# Mutations in an antibody Fv against the ParE toxin

The target, the ParE toxin of the bacterial type II toxin-antitoxin system parDE: MSCWTVRLTDRAAQDVEDILDWTLEQFGPLQLESYTDVINDALEALNAGPQLIDVRWRPELGDDVATLHVARHGRKGRHQLVFRVDETACLIEILRVLHDSMDLQRHLDS

The starting Fv, with its heavy and light chains each numbered sequentially: VH: EVQLVQSGAEVKKPGSSVKVSCKASGYTFRRRAISWVRQAPGQGLEWMGVIGLSIGFINYAQKFQGRVTITADESTSTAYMELSSLRSEDTAVYYCARSAREIGGARKYWGQGTLVTVSS VL: NFMLTQPHSVSESPGKTVTISCTRSSGDIELNSVQWYQQRPGSAPTTVIYENNKRPSGVPDRFSGSIDSSSNSASLTISGLKTEDEADYYCQSGDILSDVQVFGGGTKLTVL

Co-folded model of the target and the binder:
């Protein structure tokens, strides 16, 4: 039984809402449905804990900060989950969901 | 009511730049993306790029990469498209357009268009 | 990225039916919503079909859209042609991976 809880901050939840709203407006409901699944699958993967092969630790962004790109297992996507790990609480807190072209330092500091 | 009002027609020389404005009203400006589309005389529609302030994202068609810059000013609810190194084939009507949730995938609202003429 | 190919022109008599094709060069057309726009001279485009086959409010039901995954194409069908249908028609679709939108080359519809 995994002890890990994955929780979105209010800011990360807003990021997801904005990304899905963008996807619907730009590409339509078929792409919205597909991309929702891509994002949810990445979030669900973190329920097994942060020690996944495709997690990248980002000490330059802060202690215990890592990223997971949503393009996994042949799925296509352009976003990454930015999260902090609290091993004592067994908590993965999603700080942001950002496009992979963005400067992570700039967008986390704001 | 949603309106997109563009700046007036321009005549430019080859090698110069043009900056077309698109003033939006009738909605919360930052919450909807603005796309830019052009149409050369007698030719088809050509997507140039998009700005999405709510997601902090800008993208351009590969054909225009390096020559086009799309920006926005939230305080005036105005989007801008700047095209540099102008050539005669850049003579076109330039449109801004906004998408809408109720017809997802489509550009529902269009500006009146701005004619840019590039001539020596 | 990809291209959308349309016939350059089509023509037909009033009361008849035309179909305008739109073929996608790469990526699956059924996975990317197709929109159709009508443009009359001197005017901005207006949407006549979205999400492959849906009509915005105010668009007559003689306009219909379809897709055919086997030919990787979309079609706009206009039945009961009227002289006011004479316009240029554009298909449009996107690619979420590259975050782009593409218009077809356009089709001039002449109603004789």
């Amino acid at each position: 039984m995994s002890c890990w809880t994955v929780r979105l901050t209010d800011r990360a939840a807003q990021d997801v809402e904005d990304i899905l709203d963008w996807t619907l407006e730009q590409f339509g409901p078929l792409q919205l449905e597909s991309y929702t699944d891509v994002i949810n699958d990445a979030l669900e993967a973190l329920n097994a804990g942060p020690q996944l092969i495709d997690v990248r630790w980002r000490p330059e962004l802060g202690d215990d900060v890592a990223t997971l790109h949503v393009a996994r297992h042949g799925r296509k996507g352009r976003h990454q989950l930015v999260f902090r790990v609290d091993e004592t609480a067994c908590l993965i807190e999603i700080l942001r969901v950002l496009h992979d072209s963005m400067d992570l330092q700039r967008h986390l500091d704001s | 009511e949603v309106q997109l009002v563009q700046s007036g027609a321009e005549v430019k020389k080859p090698g110069s730049s043009v900056k077309v404005s698109c003033k939006a009203s009738g909605y919360t400006f930052r919450r909807r993306a603005i796309s830019w589309v052009r149409q050369a005389p007698g030719q088809g529609l050509e997507w140039m790029g998009v700005i999405g302030l709510s997601i902090g994202f800008i993208n351009y068609a590969q054909k225009f990469q390096g020559r086009v810059t799309i920006t926005a000013d939230e305080s005036t609810s105005t989007a801008y498209m700047e095209l540099s190194s102008l050539r005669s084939e850049d003579t076109a009507v330039y449109y801004c357009a906004r998408s809408a949730r109720e017809i997802g995938g489509a550009r529902k609202y269009w500006g009146q268009g701005t004619l840019v003429t590039v001539s020596s | 990225n990809f291209m959308l190919t349309q016939p350059h022109s089509v023509s037909e008599s009033p009361g008849k039916t035309v179909t305008i094709s739109c073929t996608r060069s790469s990526g699956d057309i059924e996975l990317n919503s197709v929109q159709w726009y009508q443009q009359r001279p001197g005017s901005a485009p207006t949407t006549v079909i979205y999400e492959n086959n849906k009509r915005p409010s105010g668009v007559p039901d003689r306009f219909s859209g379809s897709i055919d995954s086997s030919s990787n194409s979309a079609s706009l069908t206009i039945s009961g042609l009227k002289t006011e249908d004479e316009a240029d028609y554009y298909c449009q679709s996107g690619d979420i991976l590259s975050d782009v939108q593409v218009f077809g080359g356009g089709t001039k519809l002449t109603v004789l």

All structures and effects on binding described here were computed, and none has been checked by experiment.

Variant 1. Heavy I55M was combined with light E30I, S33L and Q101L. Heavy I55 had rested against target D18 and W22, while light Q101 had hydrogen-bonded to the backbone of target Q26 and lain against F27. The other two residues had only grazed the target. The variant was predicted to bind far worse, and the starting design remained the parent. No reliable binding geometry emerged. Leucine cannot supply glutamine's side-chain hydrogen bond, which may have contributed, but the four effects could not be separated.

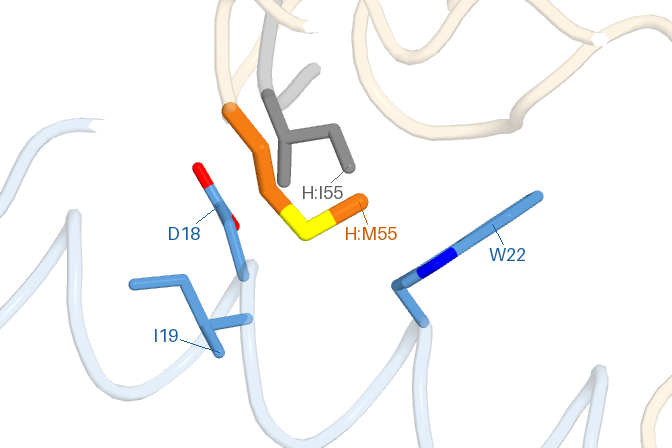
Heavy I55M beside target D18, I19 and W22, with the old side chain in gray, the new one in orange and the target residues in blue. Only one of the repeated predictions is pictured each time, with dashes for its possible hydrogen bonds; the description keeps to bonds found in a majority of the models.

Variant 2. Light D99E lengthened an acidic residue in CDR-L3 that had formed a salt bridge with target R78 and a hydrogen bond with target H99. The mutation was expected to enhance affinity, and this variant became the parent. Glutamate kept both bonds and also packed against both partners. Its extra methylene probably allowed a closer fit while preserving the charge pairing.

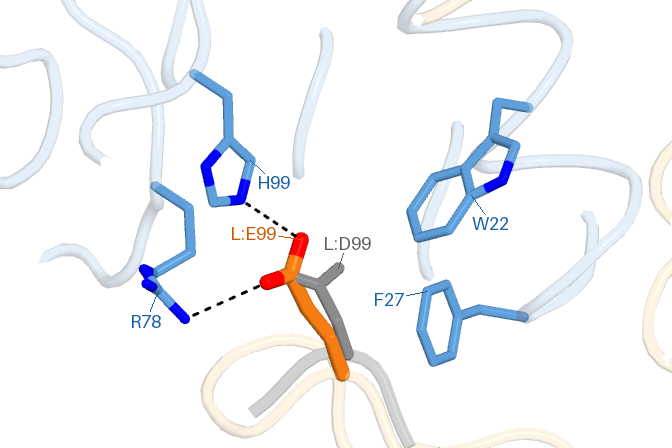
Light D99E with target W22, F27, R78 and H99.

Variant 3. Heavy I55L moved the branch point of the CDR-H2 side chain lying on target D18 and W22. Predicted binding was about the same, and the parent was retained. Leucine kept those contacts and reached target I19 as well, suggesting that this patch accepted either aliphatic shape.

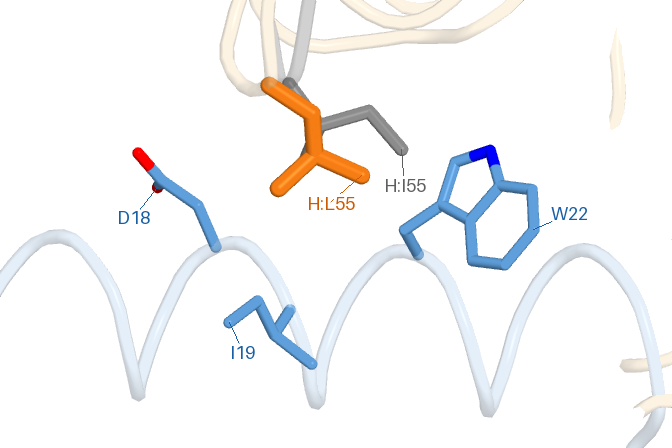
Heavy I55L with target D18, I19 and W22.

Variant 4. Heavy R31H replaced a CDR-H1 arginine that had formed a salt bridge with target D18. The calculation showed no real preference, so arginine stayed. Histidine lost the bridge and only brushed target D21 and E25. The ion pair may have been worth little, as is common when water competes for both charges.

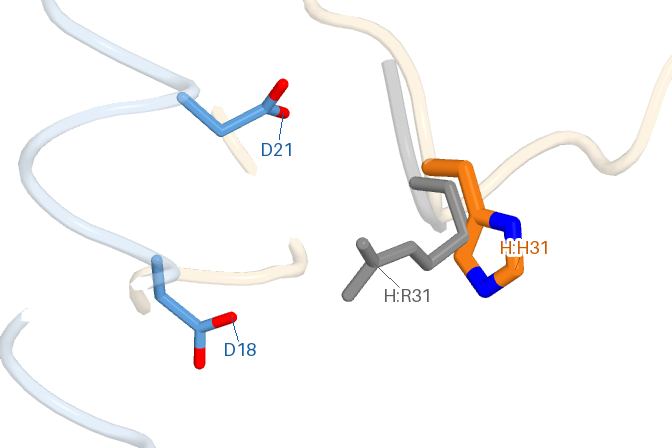
Heavy R31H near target D18 and D21.

Variant 5. Heavy A100K put a long, positive side chain in CDR-H3, where alanine had scarcely met target E25. The variant was level with the parent by the score and was set aside. Lysine found no stable partner. Elsewhere, light S33 gained a backbone hydrogen bond with target F27, while heavy R32 lost its hold on target E25 and heavy S99 its bond to target Q26. These shifts may have offset one another.

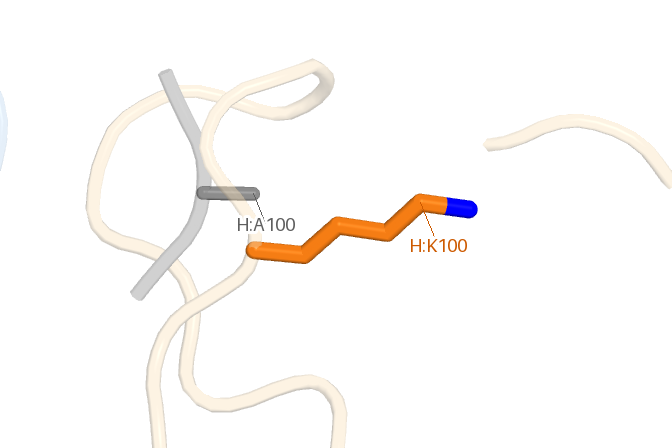
Heavy A100K, with no target residue near enough to be drawn.

Variant 6. Heavy V50L, I55P, F57L and G105S were made together. In the parent, V50 had lightly touched target Q26, I55 had lain on target D18 and W22, and F57 on target W22 and H99. Heavy G105 had bonded to target L24 and E25, backbone to backbone. The set was strongly disfavored by the calculation and was dropped. The complex could not be modeled with confidence, leaving the cause uncertain. Introducing proline or removing glycine restricts the backbone, and either could have distorted a contacting loop.

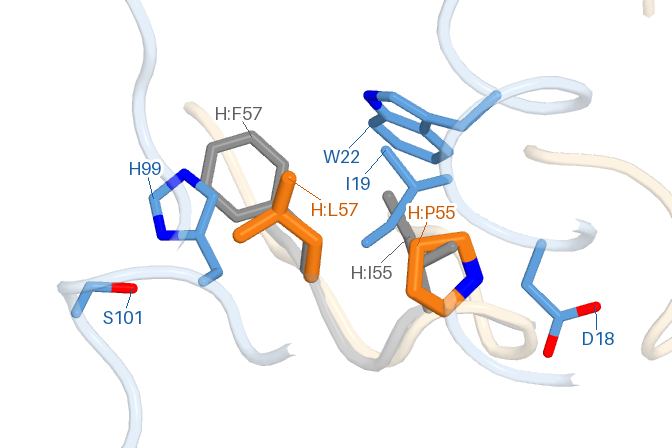
Heavy I55P and F57L with target D18, I19, W22, H99 and S101.

Variant 7. Heavy F57W, R101K and R107Y were joined by light S33L. Heavy F57 had contacted target W22 and H99, heavy R101 had paired with target D21 and leaned on E25, and heavy R107 had bonded to the backbone of target E25 and Q26. Light S33 had skimmed target F27 through L30. The combination was expected to reduce affinity and was not kept. Tryptophan added contact with target F27, and leucine with F27 and G28, but lysine lost the salt bridge and tyrosine had no steady partner. Heavy R32 also lost its bridge to target D21. The polar losses plausibly outweighed the added packing.

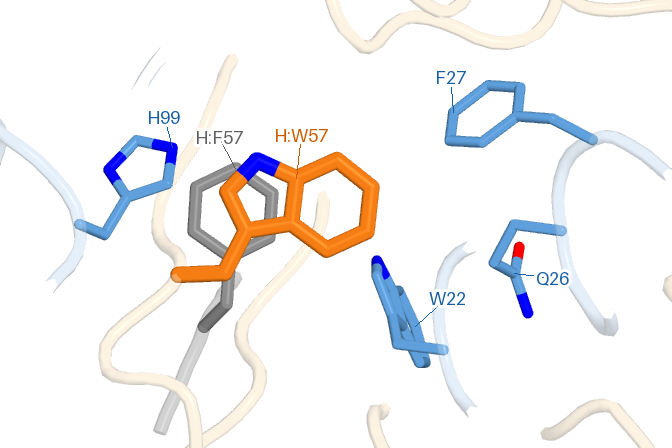
Heavy F57W with target W22, Q26, F27 and H99.

Variant 8. Heavy S99A removed the hydroxyl from a CDR-H3 serine that had sat against target E25 and hydrogen-bonded to Q26. It was expected neither to help nor to hurt, and the parent stood. Alanine kept the packing without the bond, which suggested that the bond had repaid little more than the cost of taking the hydroxyl out of water.

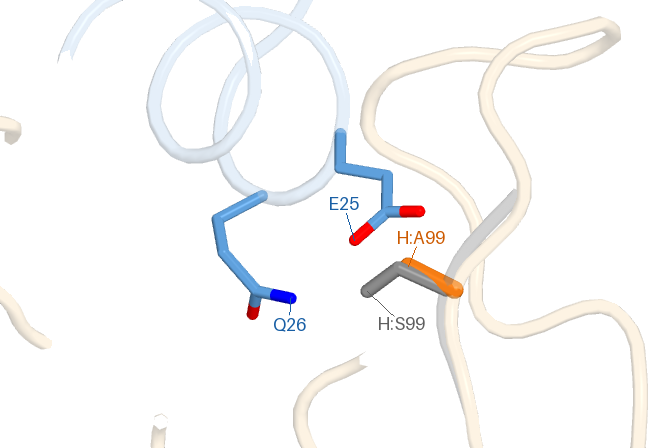
Heavy S99A beside target E25 and Q26.

Variant 9. Heavy R32G deleted a CDR-H1 side chain that had formed salt bridges with target D21 and E25. Expected affinity hardly moved, and the mutation was not carried forward. Glycine retained only a glancing contact with target E25. As at heavy position 31, the charge pairs of this loop appeared to contribute little net stability.

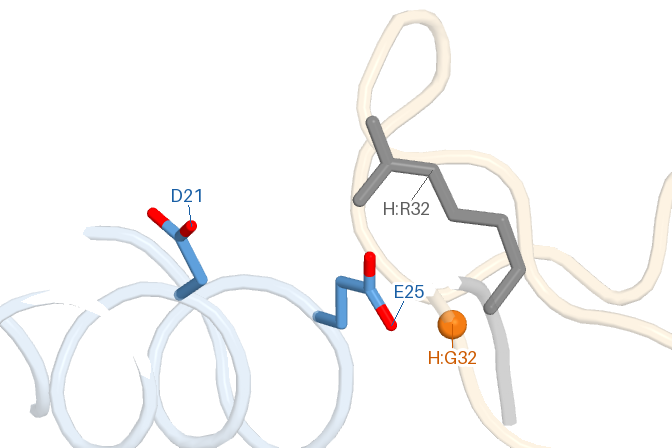
Heavy R32G with target D21 and E25.

Variant 10. Light E51Y exchanged a CDR-L2 glutamate resting on target P29 for an aromatic residue. The calculation rated the two alike, and glutamate was retained. Tyrosine lay against the same proline, so this contact probably depended little on charge.

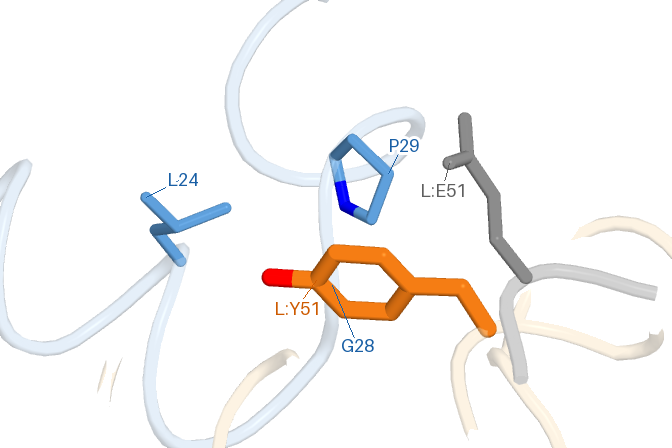
Light E51Y near target L24, G28 and P29.

Variant 11. Heavy F57H placed a smaller, polar ring where phenylalanine had met target W22 and H99. The variant was predicted to bind about as well as the parent, which stayed in place. Histidine kept only the contact with target H99, and light L97 lost its backbone hydrogen bond to target R78. The contacts did not explain why these losses cost so little.

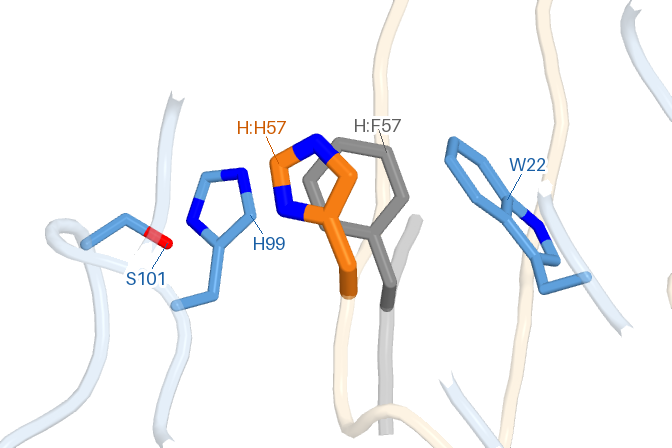
Heavy F57H with target W22, H99 and S101.

Variant 12. Heavy F57L replaced the same ring, against target W22 and H99, with an aliphatic side chain. It was comparable by the score and was not adopted. Leucine reached both residues, although heavy R32 lost its bridge to target D21. An aromatic ring therefore seemed unnecessary here, and F57L alone was unlikely to account for variant 6.

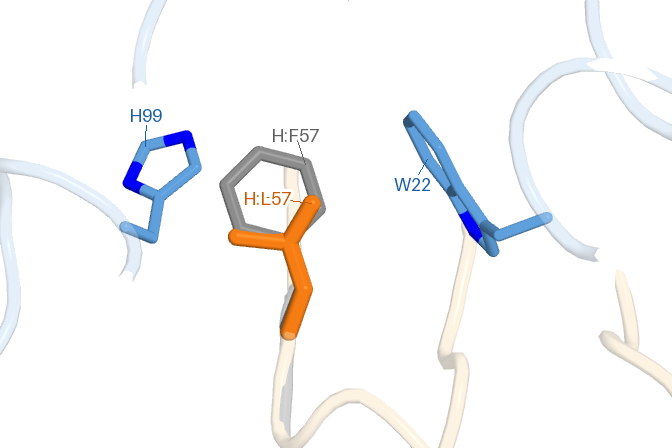
Heavy F57L beside target W22 and H99.

Variant 13. Light E99R reversed the charge of the residue that had packed against and bonded with target R78 and H99. It was expected to hurt binding severely, and glutamate stayed. No dependable model of the complex was obtained. The likely cause was the replacement of a salt bridge with repulsion from target R78, perhaps aggravated by arginine's greater bulk.

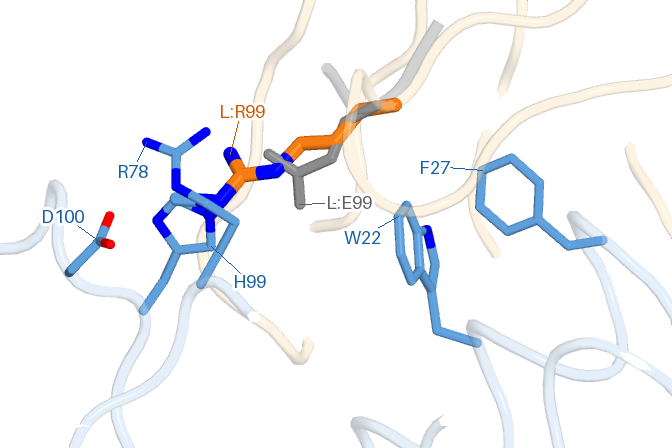
Light E99R with target W22, F27, R78, H99 and D100.

Variant 14. Light I96F enlarged a hydrophobic CDR-L3 residue that had nestled against target F27, Q31 and Y35. The variant was predicted to bind far better and became the parent. Phenylalanine kept those neighbors and extended to target K76 and G77. Light S33 and Q101 gained hydrogen bonds with target F27 and Q26, respectively, and light L97 settled against target R78, while some heavy-chain contacts with target E25 and Q26 lapsed. The ring probably filled this partly aromatic site more completely and seated the light chain more closely.

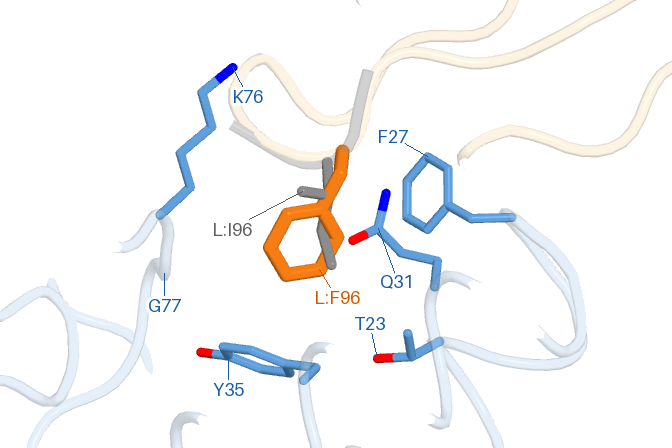
Light I96F among target T23, F27, Q31, Y35, K76 and G77.

Variant 15. Heavy R101T and R107A were combined with light E51R and G94P. Heavy R101 had formed a salt bridge with target D21, and light E51 had rested on target P29. Heavy R107 and light G94 had made only faint contact with target Q26 and F27, respectively. The variant was far inferior by the score and was discarded. The new arginine still met target P29 and the proline lay against target F27, but the salt bridge vanished, as did the hydrogen bonds gained in variant 14. A few new contacts elsewhere evidently did not compensate. Lost charge pairing or a reshaped CDR-L3 may have been responsible, though no mutation could be singled out.

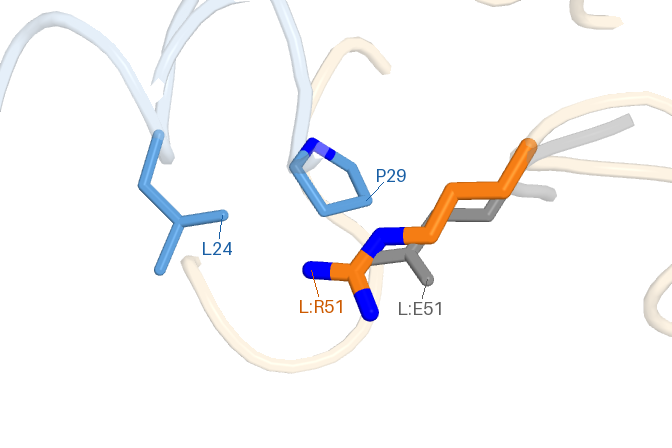
Light E51R near target L24 and P29.

Variant 16. Heavy G52A, G56D, S99A and A100S altered four small residues. The CDR-H2 glycines had just reached target W22 and M102, respectively. Heavy S99 had packed against and hydrogen-bonded to target E25, and heavy A100 had lacked a steady contact. The set was favored by the calculation, and all four mutations entered the parent. Heavy A52 now pressed on target W22, heavy D56 hydrogen-bonded to target H107, and heavy I55 reached target I19. Heavy A99 kept only the packing, heavy S100 remained unengaged, and light F96 drew away from target G77. Since S99A alone had been neutral in an earlier parent, the CDR-H2 pair was the likelier source of the gain, although neither member was tested separately.

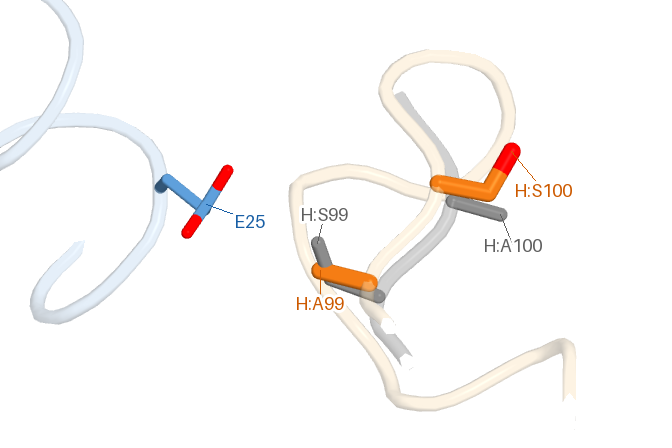
Heavy S99A and A100S with target E25.

Variant 17. Heavy D56G and R107F were made with light L31G and E99S. Heavy D56 and R107 had hydrogen-bonded to target H107 and Q26, respectively, the backbone of light L31 had bonded to target Q31, and light E99 had held target R78 and H99. The variant was predicted to bind worse, and the parent was kept. All of those bonds disappeared, with light S99 lying against target W22 instead. Light L97 gained contact with target G77, but light S33 lost its bond to target F27 and light F96 its contact with target K76. The combined loss of polar interactions was the probable cause.

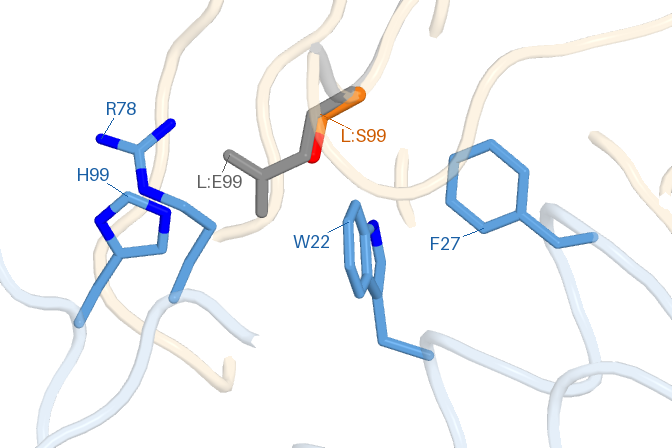
Light E99S with target W22, F27, R78 and H99.

The best design overall was variant 16, which was predicted to bind far better than the start and had a confidently modeled interface. It carried light D99E and I96F together with heavy G52A, G56D, S99A and A100S.

Its sequence: VH: EVQLVQSGAEVKKPGSSVKVSCKASGYTFRRRAISWVRQAPGQGLEWMGVIALSIDFINYAQKFQGRVTITADESTSTAYMELSSLRSEDTAVYYCARASREIGGARKYWGQGTLVTVSS VL: NFMLTQPHSVSESPGKTVTISCTRSSGDIELNSVQWYQQRPGSAPTTVIYENNKRPSGVPDRFSGSIDSSSNSASLTISGLKTEDEADYYCQSGDFLSEVQVFGGGTKLTVL

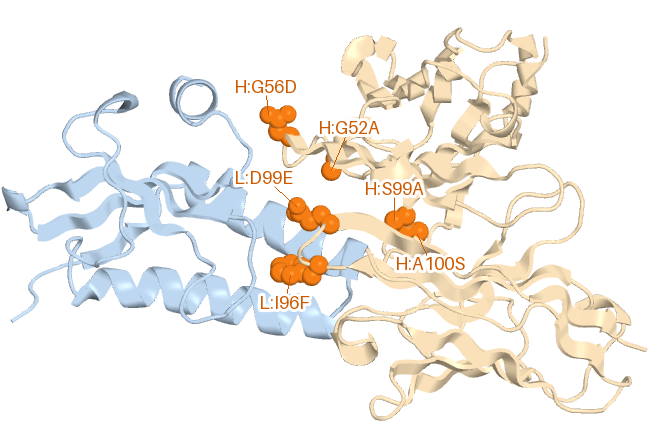
The whole final complex, with the target in pale blue, the binder in pale orange and the side chains that differ from the start as orange spheres.

Against ParE, the predictions most clearly favored two features of CDR-L3. One was a large aromatic side chain, phenylalanine, at light 96, set against target F27, Q31, Y35 and K76. The other was an acid at light 99 to engage target R78 and H99, with glutamate preferred to aspartate. In CDR-H2, the favored design covered target W22 with nonpolar residues at heavy 50, 52, 55 and 57 and offered heavy D56 to target H107. Leucine was tolerated at heavy 55 or 57, as was histidine at 57, and single mutations at heavy 31, 32, 99 and 100 and light 51 made little predicted difference.

The clearest thing to avoid was a positive charge at light 99. The calculations also disfavored every combination that put proline into a contacting loop or replaced heavy R101, heavy R107 or light Q101. Those mutations were never isolated, so the predictions only tentatively favored preserving the loop backbones and these polar partners for target D21 and Q26.